# Reworking a minibinder against a DUF424 family protein

The target is a DUF424 family protein from a Candidatus Aenigmatarchaeota archaeon, and the binder is a 70-residue miniprotein. All structures and binding effects here are model predictions, and experiments might show something different.

Target sequence: MPVVLDMPSNKFWSKVVKTKFDVLVAICDENIVGKEIEIERGFKVVASERFYKEKLINEEEAIELMKEATIGNLLGENIVKLAIEKNIISPEGVILIGEIPHAQFVKI

Starting binder: ERVLRAREVRGRIVLELDDGQEIVNINAFIFRRPSGKLVVIELRDDEPVYVEFDNVRVVKSSDIPVSVVR

Predicted structure:
């Protein structure tokens, strides 16, 4: 009898920079970092590896980082959806970079 | 190296760096202080560099993806 395996969880690239006053957290869906995103014909940007790619994390770790962050930068359908589910951001704060959801947040 | 200019392009913030590169919202931390100043934080070799803009005539608040978390 096969054992029902846990569904694969989403993975994210993350970077955390702590200063005296801020916890800066950048999180990007695993499959987006380092790739070109076409915003419109002839206008492309790259989700920078230097900005996002430090540590590969799972959803539980991403939630903890977003709760610790004083300033957050989120890129990707999965991380943005997770952040909405956990009330880190509101849907009204989401924009599209090309077809990819993006949100930033700051805590007072 | 620092952000020289910010401009709005089709509802997004495009940042021009002193080395001629351009980035959009996704490669910097961007938020607005209660004073109305736009703050941009870029990571240079993992060191945060804070830049504030007093006169942000091309940025609409509804176009900045900023959420406040309680």
């Amino acid at each position: 009898m096969p054992v029902v395996l846990d569904m694969p969880s989403n993975k994210f690239w993350s970077k955390v920079v702590k200063t005296k006053f801020d916890v800066l957290v950048a999180i990007c869906d695993e499959n987006i970092v380092g790739k070109e995103i076409e915003i419109e014909r002839g206008f492309k940007v790259v989700a920078s590896e230097r900005f996002y790619k430090e540590k590969l994390i799972n959803e539980e770790e991403a939630i903890e980082l977003m709760k610790e962050a004083t300033i957050g930068n989120l890129l990707g359908e999965n991380i943005v959806k997770l952040a909405i589910e956990k009330n880190i951001i509101s849907p009204e704060g989401v924009i599209l970079i090309g077809e990819i959801p993006h949100a930033q947040f700051v805590k007072i | 190296e620092r952000v020289l200019r910010a401009r709005e392009v089709r509802g997004r913030i495009v940042l021009e760096l002193d080395d001629g590169q351009e980035i959009v919202n996704i490669n910097a931390f961007i938020f607005r202080r209660p004073s109305g100043k736009l703050v941009v934080i870029e990571l240079r070799d993992d060191e945060p560099v804070y830049v504030e803009f007093d006169n942000v005539r091309v940025v609409k608040s509804s176009d900045i993806p900023v959420s406040v978390v309680r």

Binder F29 lies among target L24, V25, A26, F51, I71, G72 and N73. The loop before it forms backbone hydrogen bonds to target N73 and Q104, and sets binder I26 against target L75, I97 and H102. Salt bridges join binder R10 to target E40 and binder D46 to target K15.

This design is the first lead. Every substitution is made in the binder, and each design is built on the current lead and compared with it.

## P65H

Binder P65, in a loop, only grazes target Q104 and F105. With histidine there, computed binding is about unchanged, and the lead stays. H65 merely brushes target Q104, so the polar ring seems to find no useful partner.

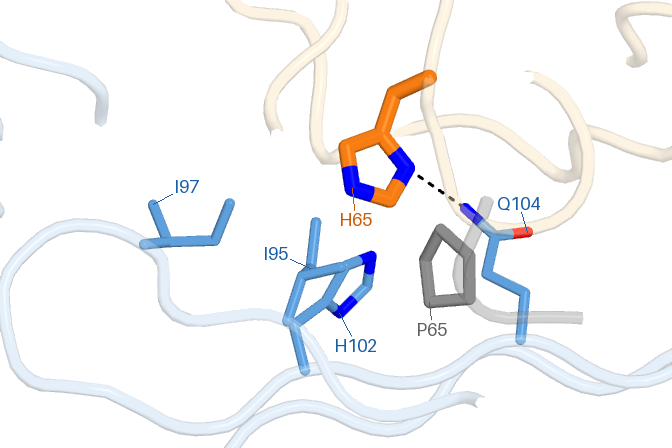
P65H near target I95, I97, H102 and Q104 (blue), with the old side chain (gray) overlaid on the pose of the new one (orange). Here and below, any dashes link polar atoms that lie close in one sampled model; the text follows the consensus of the predictions, so the two can differ.

## R57K and P65G

The same loosely touching proline becomes glycine, while loop residue R57, which has no lasting target contact, becomes lysine. Computed binding goes up, and this design becomes the current lead.

Binder G65 and V69 gain backbone hydrogen bonds to target Q104 and V106, respectively, while K57 stays off the interface. Glycine has the backbone NH and flexibility that proline lacks, which may help the binder's last strand pair with the target's strand. Neither substitution is tested alone, however.

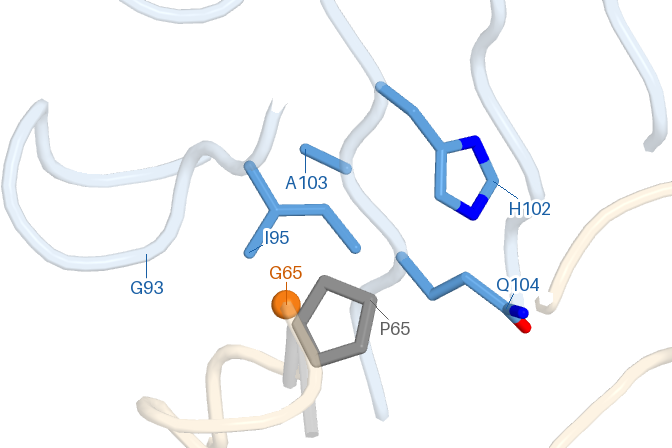
P65G beside target H102, A103 and Q104.

## R12P, F29I and S67L

Binder R12 forms a salt bridge with target E40, F29 fills the site around target F51, and S67 pairs with the backbone of target Q104 and V106. Computed binding goes down sharply, and the design is dropped.

No reliable pose emerges, so contacts cannot explain the loss. Proline may disrupt its strand and isoleucine may underfill the phenylalanine site.

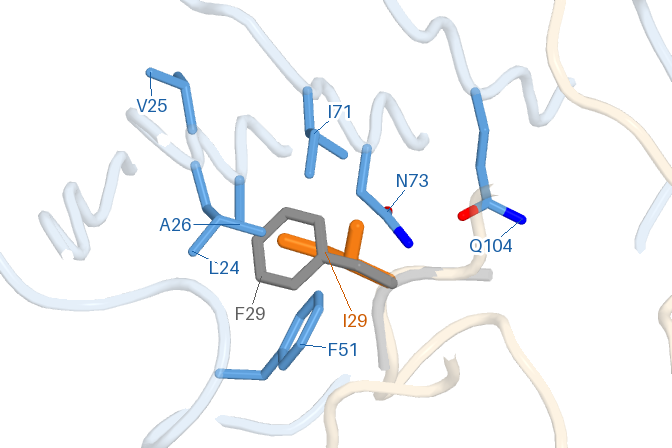
F29I among target L24, F51, I71 and N73.

## V14M, I41L and R70Y

In the binder's strands, V14 has no stable contact and I41 rests on target L24. Terminal R70 skims target I108. Computed binding goes down, so the lead is kept.

M14 remains unengaged, L41 still meets target L24, and Y70 settles against target I108. Binder Y50 loses its hydrogen bond to target D22, which may outweigh the added packing.

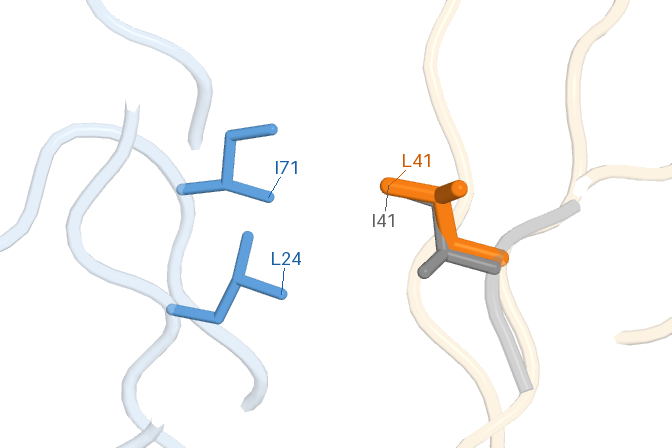
I41L next to target L24 and I71.

## E22F, F31V and I64F

Binder strand residue E22 leans on target F43, F31 covers target I71 and V106, and loop residue I64 just reaches target I95. With all three replaced, computed binding goes down, and none is kept.

Neither new phenylalanine finds a steady partner, and the bond from binder Y50 to target D22 disappears. V31 keeps the same neighbors, but probably covers them less fully.

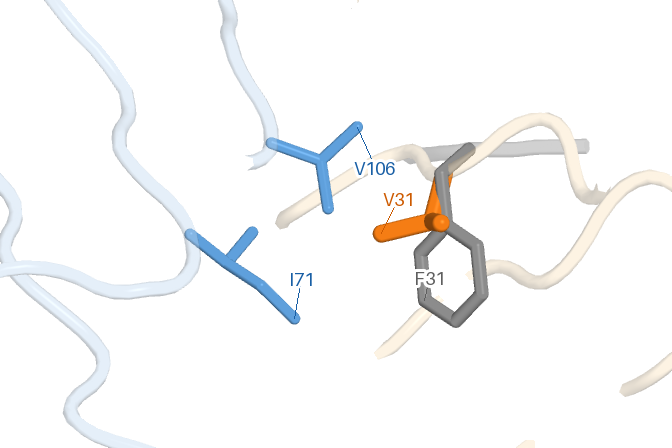
F31V facing target I71 and V106.

## F29L

Only F29 changes, the binder strand residue seated among target L24, V25, A26, F51 and I71. Computed binding goes down steeply, and phenylalanine stays.

Leucine no longer reaches target V25 or A26, and the salt bridge from binder D46 to target K15 is lost. Hydrophobicity alone seems insufficient here: the site appears to suit a larger, flat ring.

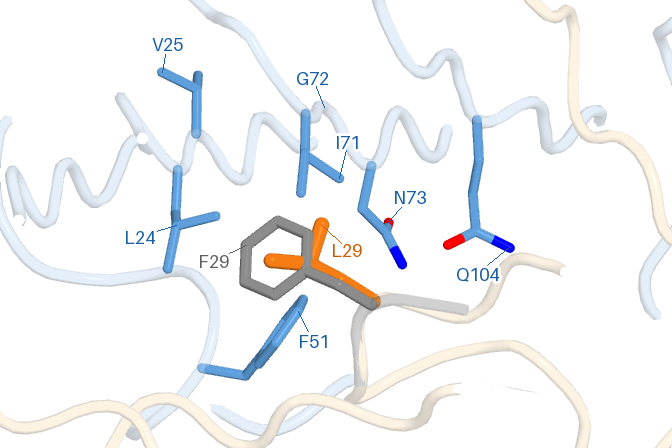
F29L with target L24, V25, F51 and I71.

## A28Y and S67P

The backbone of binder loop residue A28 bonds to target N73 and Q104, and that of S67 to target Q104 and V106. Computed binding goes down, leaving the lead in place.

Y28 keeps only the bond to target N73. P67 touches target I108 but loses the strand pairing, and binder G65 lets go of target Q104. Proline's missing NH is a plausible cause, though tyrosine may contribute.

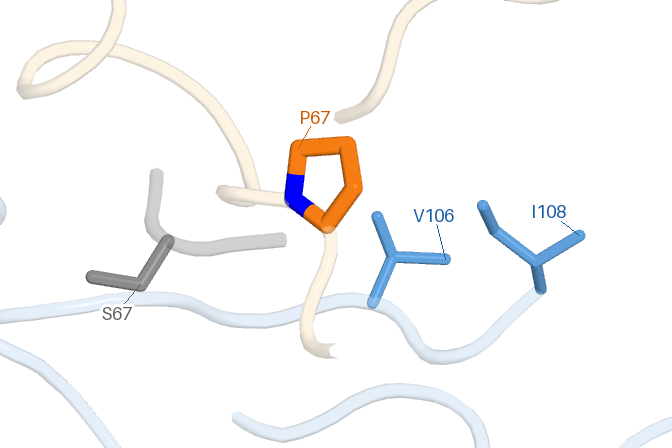
S67P near target V106 and I108, with the old binder overlaid on the new pose.

## I23D

Binder I23, on a strand, makes only glancing contact with target V45. With aspartate, computed binding goes up, giving a new lead.

D23 itself still hardly touches the target, but binder R12 now rests on target I97 and binder V24 on target V45. The benefit may be indirect, through a small adjustment of nearby residues.

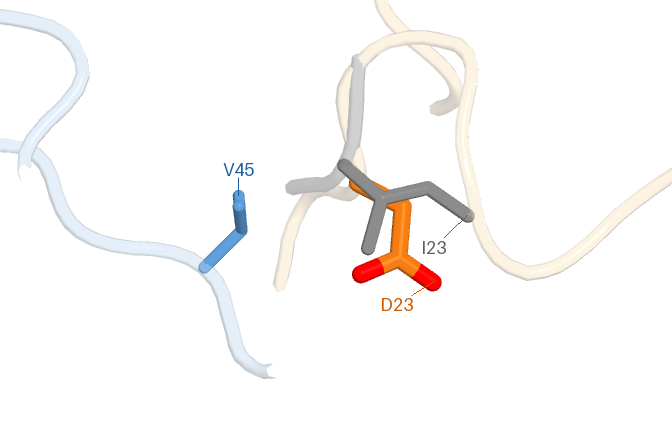
I23D beside target V45.

## R10Y, S67T and V69E

Binder loop residue R10 pairs with the charge of target E40, while S67 and V69 run along the target backbone from Q104 to I108. Computed binding goes down by a wide margin, and the design is set aside.

T67 and E69 preserve the strand pairing. Y10 touches target E40 but cannot form a salt bridge, a possible cause that this design does not isolate.

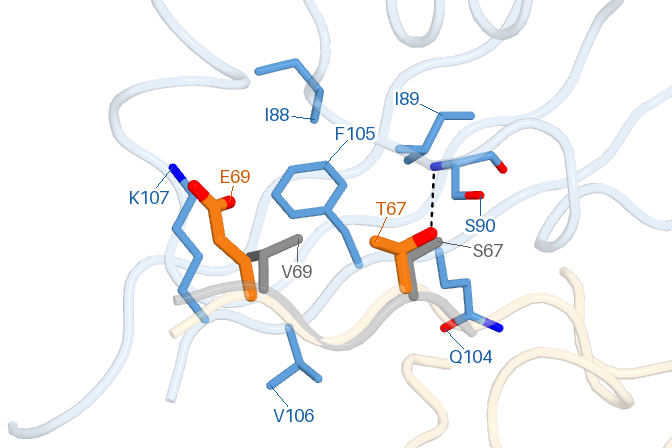
S67T and V69E along target I89, F105, V106 and K107.

## R12L and A28P

Binder R12 bonds to the backbone of target L96 and lies against target I97, while A28 bonds to target N73 and Q104. Computed binding goes far down, and the lead holds.

L12 meets target I39 and V45 instead, and P28 loses the bond to target Q104. Binder N25 also loses its packing, suggesting that proline distorts the loop, although either substitution could be responsible.

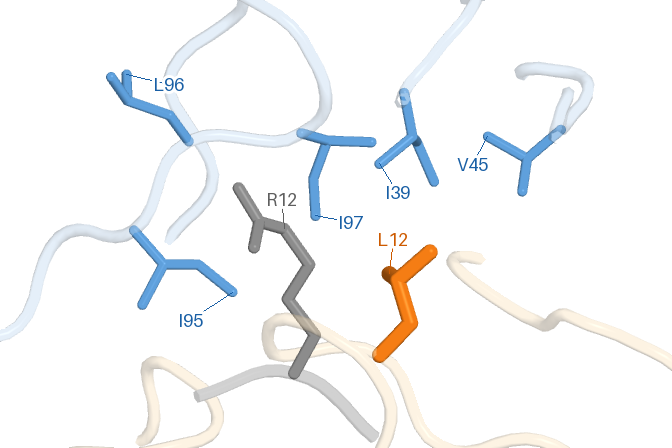
R12L among target I39, V45, L96 and I97.

## Q21V, D23I and E42R

Binder strand residues Q21 and E42 have no lasting target contact, and D23, which here reverts to isoleucine, only brushes target V45. Computed binding goes up, and all three substitutions enter the current lead.

I23 now lies against target F43 and V45. Binder R12 gains a salt bridge to target E40, and binder N25 a backbone bond to target N73. V21 and R42 make no steady contact, yet they alone distinguish this design from the previous lead with I23. One or both probably act indirectly, through the binder's shape or charge.

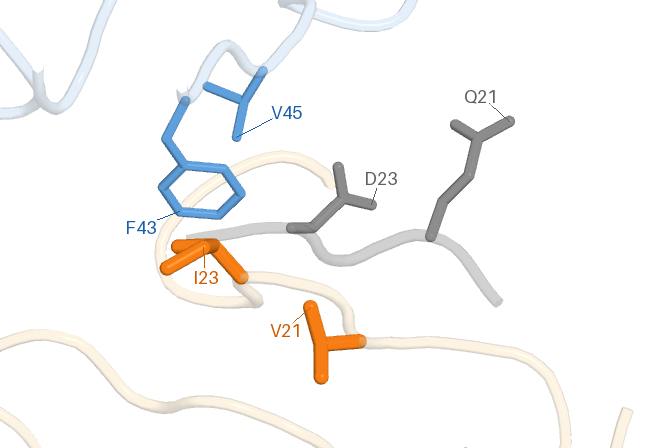
D23I and Q21V with target F43 and V45.

## N27E and A28F

In the binder's central loop, N27 hydrogen-bonds to the backbone of target V46 and S48, and A28 bonds to target N73. Computed binding stays roughly level, so the lead is unchanged.

E27 loses the asparagine's bonds, while the F28 backbone adds one to target Q104 and binder V24 meets target I39 and F43. Gains and losses may cancel.

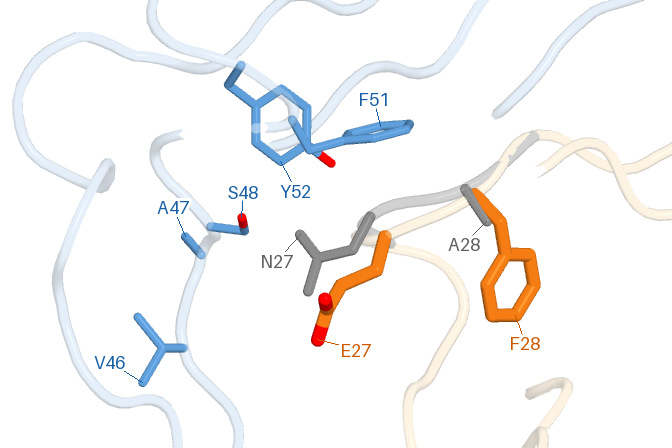
N27E and A28F near target V46, S48 and F51.

## S67T

Besides its strand pairing, binder S67 contacts target I89 and F105 and bonds to the backbone of target S90. Computed binding hardly moves, and serine is retained.

Threonine preserves all these contacts, probably because it is also small and carries a hydroxyl. This points to R10Y or V69E in the earlier loss, though the lead was different then.

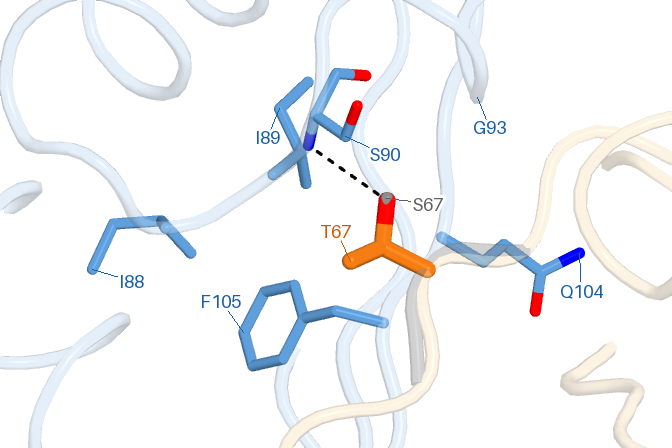
S67T beside target I89, S90 and F105.

## D46Y, Y50Q and V66N

Binder loop residue D46 forms the salt bridge with target K15. On the strands, Y50 grazes target T19 and D22, and V66 grazes target G93, Q104 and V106. Computed binding goes down heavily, and the design is discarded.

Y46 rests against target K15 without a charge to offer, Q50 loses contact, and N66 only skims target G42. The whole binder shifts, losing the bond from its G65 to target Q104, so the cause is hard to assign.

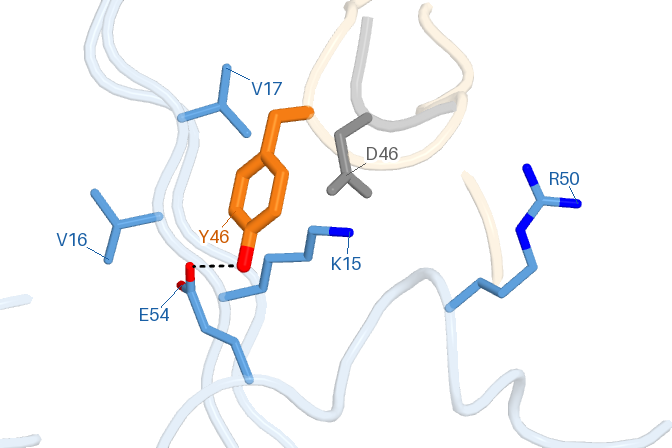
D46Y near target K15, V17 and E54.

## N27W

Tryptophan replaces binder N27, whose amide bonds to the backbone of target V46 and S48. Computed binding goes down sharply, so asparagine remains.

W27 keeps the bond to target V46 and touches target S48 without bonding to it. Since the glutamate design loses both bonds with little net effect, the ring's bulk may matter more than the missing bond.

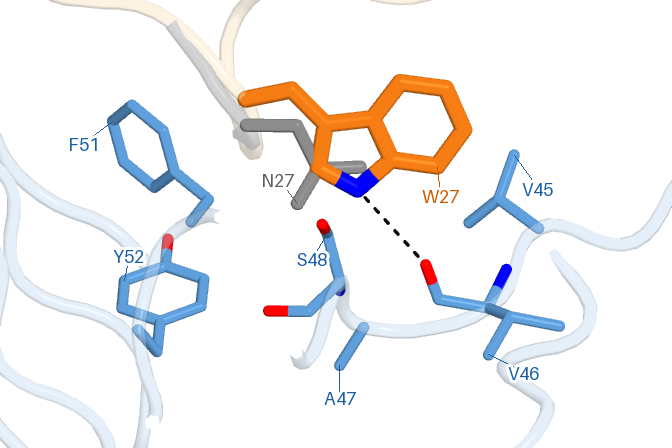
N27W against target V46, A47 and S48.

## A28F

Binder A28, bonded through its backbone to target N73, now changes alone. Computed binding goes down greatly, and alanine stays.

F28 adds a backbone bond to target Q104, but binder N25 leaves target I97 and binder D46 nears the like charge of target E54. These shifts do not clearly explain the loss. The same substitution is tolerated alongside N27E, so its effect seems to depend on its neighbor.

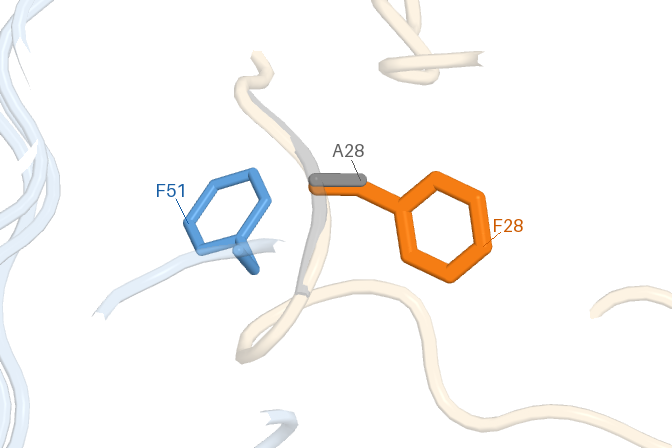
A28F beside target F51.

## I23F, A28Y and V69W

Binder I23 lies on target F43 and V45, A28 bonds to target N73, and V69 sits against target K107. With aromatic rings at all three positions, computed binding goes down, and the lead stands.

F23 additionally reaches target I39 and I97, W69 adds target N87 and I88, and Y28 keeps its bond. The wider contacts leave the decline unexplained, and show that touching more of the target need not improve a prediction.

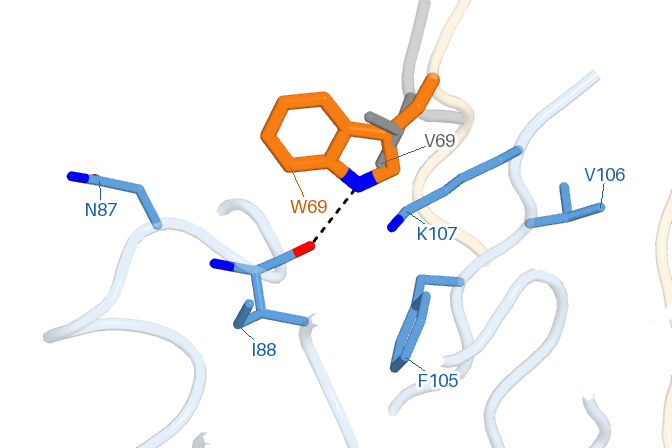
V69W near target N87, I88 and K107.

## F29W

A larger ring replaces binder F29 in its site among target L24, V25, F51 and I71. Computed binding goes down, and the substitution is not kept.

W29 adds target A26 and a hydrogen bond to the backbone of target V25, but binder N25 loses its bond to target N73. Tryptophan may fit only by displacing the adjoining loop.

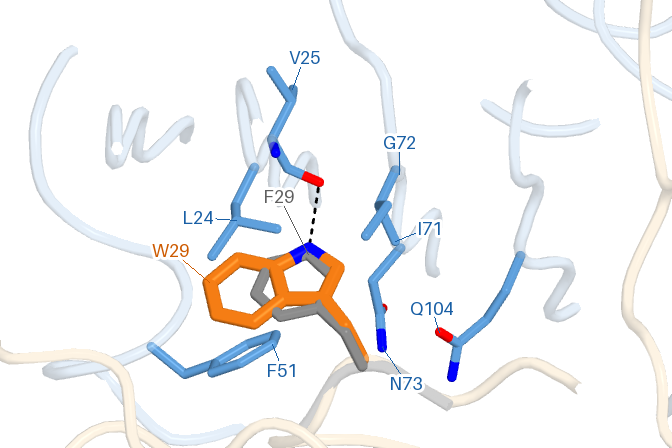
F29W among target L24, V25, F51 and N73.

## R12F, A28Y and S67P

Binder R12 engages target I39 and E40, A28 bonds to target N73, and S67 bonds to target S90, Q104 and V106. Computed binding goes down steeply, and the lead is retained.

F12 finds no stable partner, P67 loses the serine's hydrogen bonds, and binder R10 also loses its salt bridge to target E40. Y28 gains a backbone bond to target Q104, apparently too little to compensate.

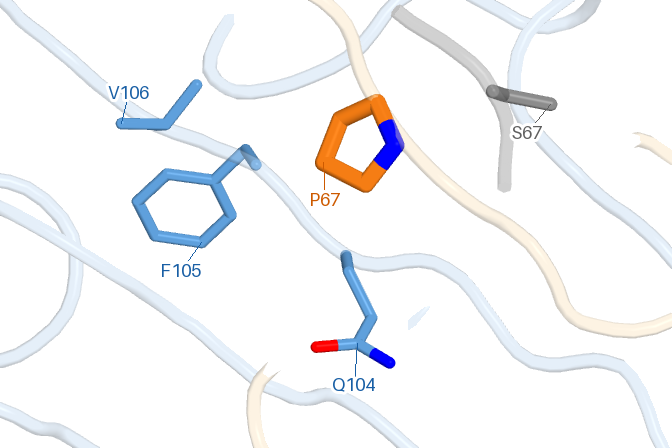
S67P along target Q104, F105 and V106, with the old binder overlaid on the new pose.

## What this target wants from a binder

The best design carries Q21V, E42R, R57K and P65G, with isoleucine restored at position 23. Its computed binding is far above that of the start, and its interface is predicted with confidence.

Final binder: ERVLRAREVRGRIVLELDDGVEIVNINAFIFRRPSGKLVVIRLRDDEPVYVEFDNVKVVKSSDIGVSVVR

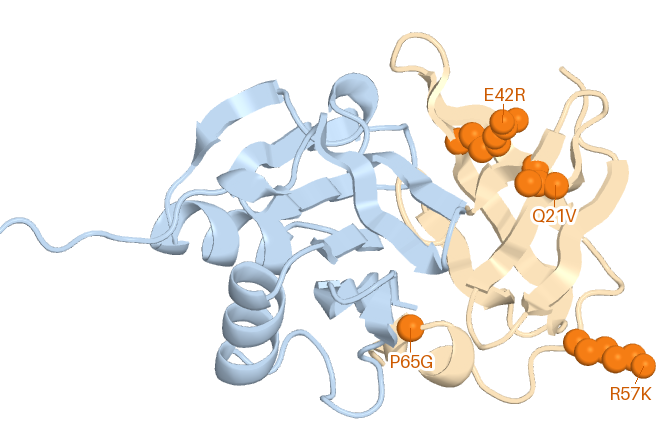
The final complex, with the target pale blue, the binder pale orange and side chains that differ from the start as orange spheres.

The predictions favor phenylalanine at binder position 29, over both the smaller leucine and the larger tryptophan. Hydrophobic binder residues I23, I26, F31, I41 and L43 supply further packing. In the central loop, compact N27 and A28 are the safest choices, since a large ring introduced alone at either position greatly lowers computed binding.

They also favor a final strand that pairs with the target from Q104 to I108, with glycine leading into it at binder position 65 and serine or threonine at 67. The best design keeps complementary charges too: binder R10 and R12 facing target E40, and binder D46 facing target K15.

Designs that remove those charges, or put proline at binder position 12, 28 or 67, all have weaker predicted binding, although these substitutions always come with others. Overall, the predictions favor preserving backbone pairing and a close fit over adding bulk.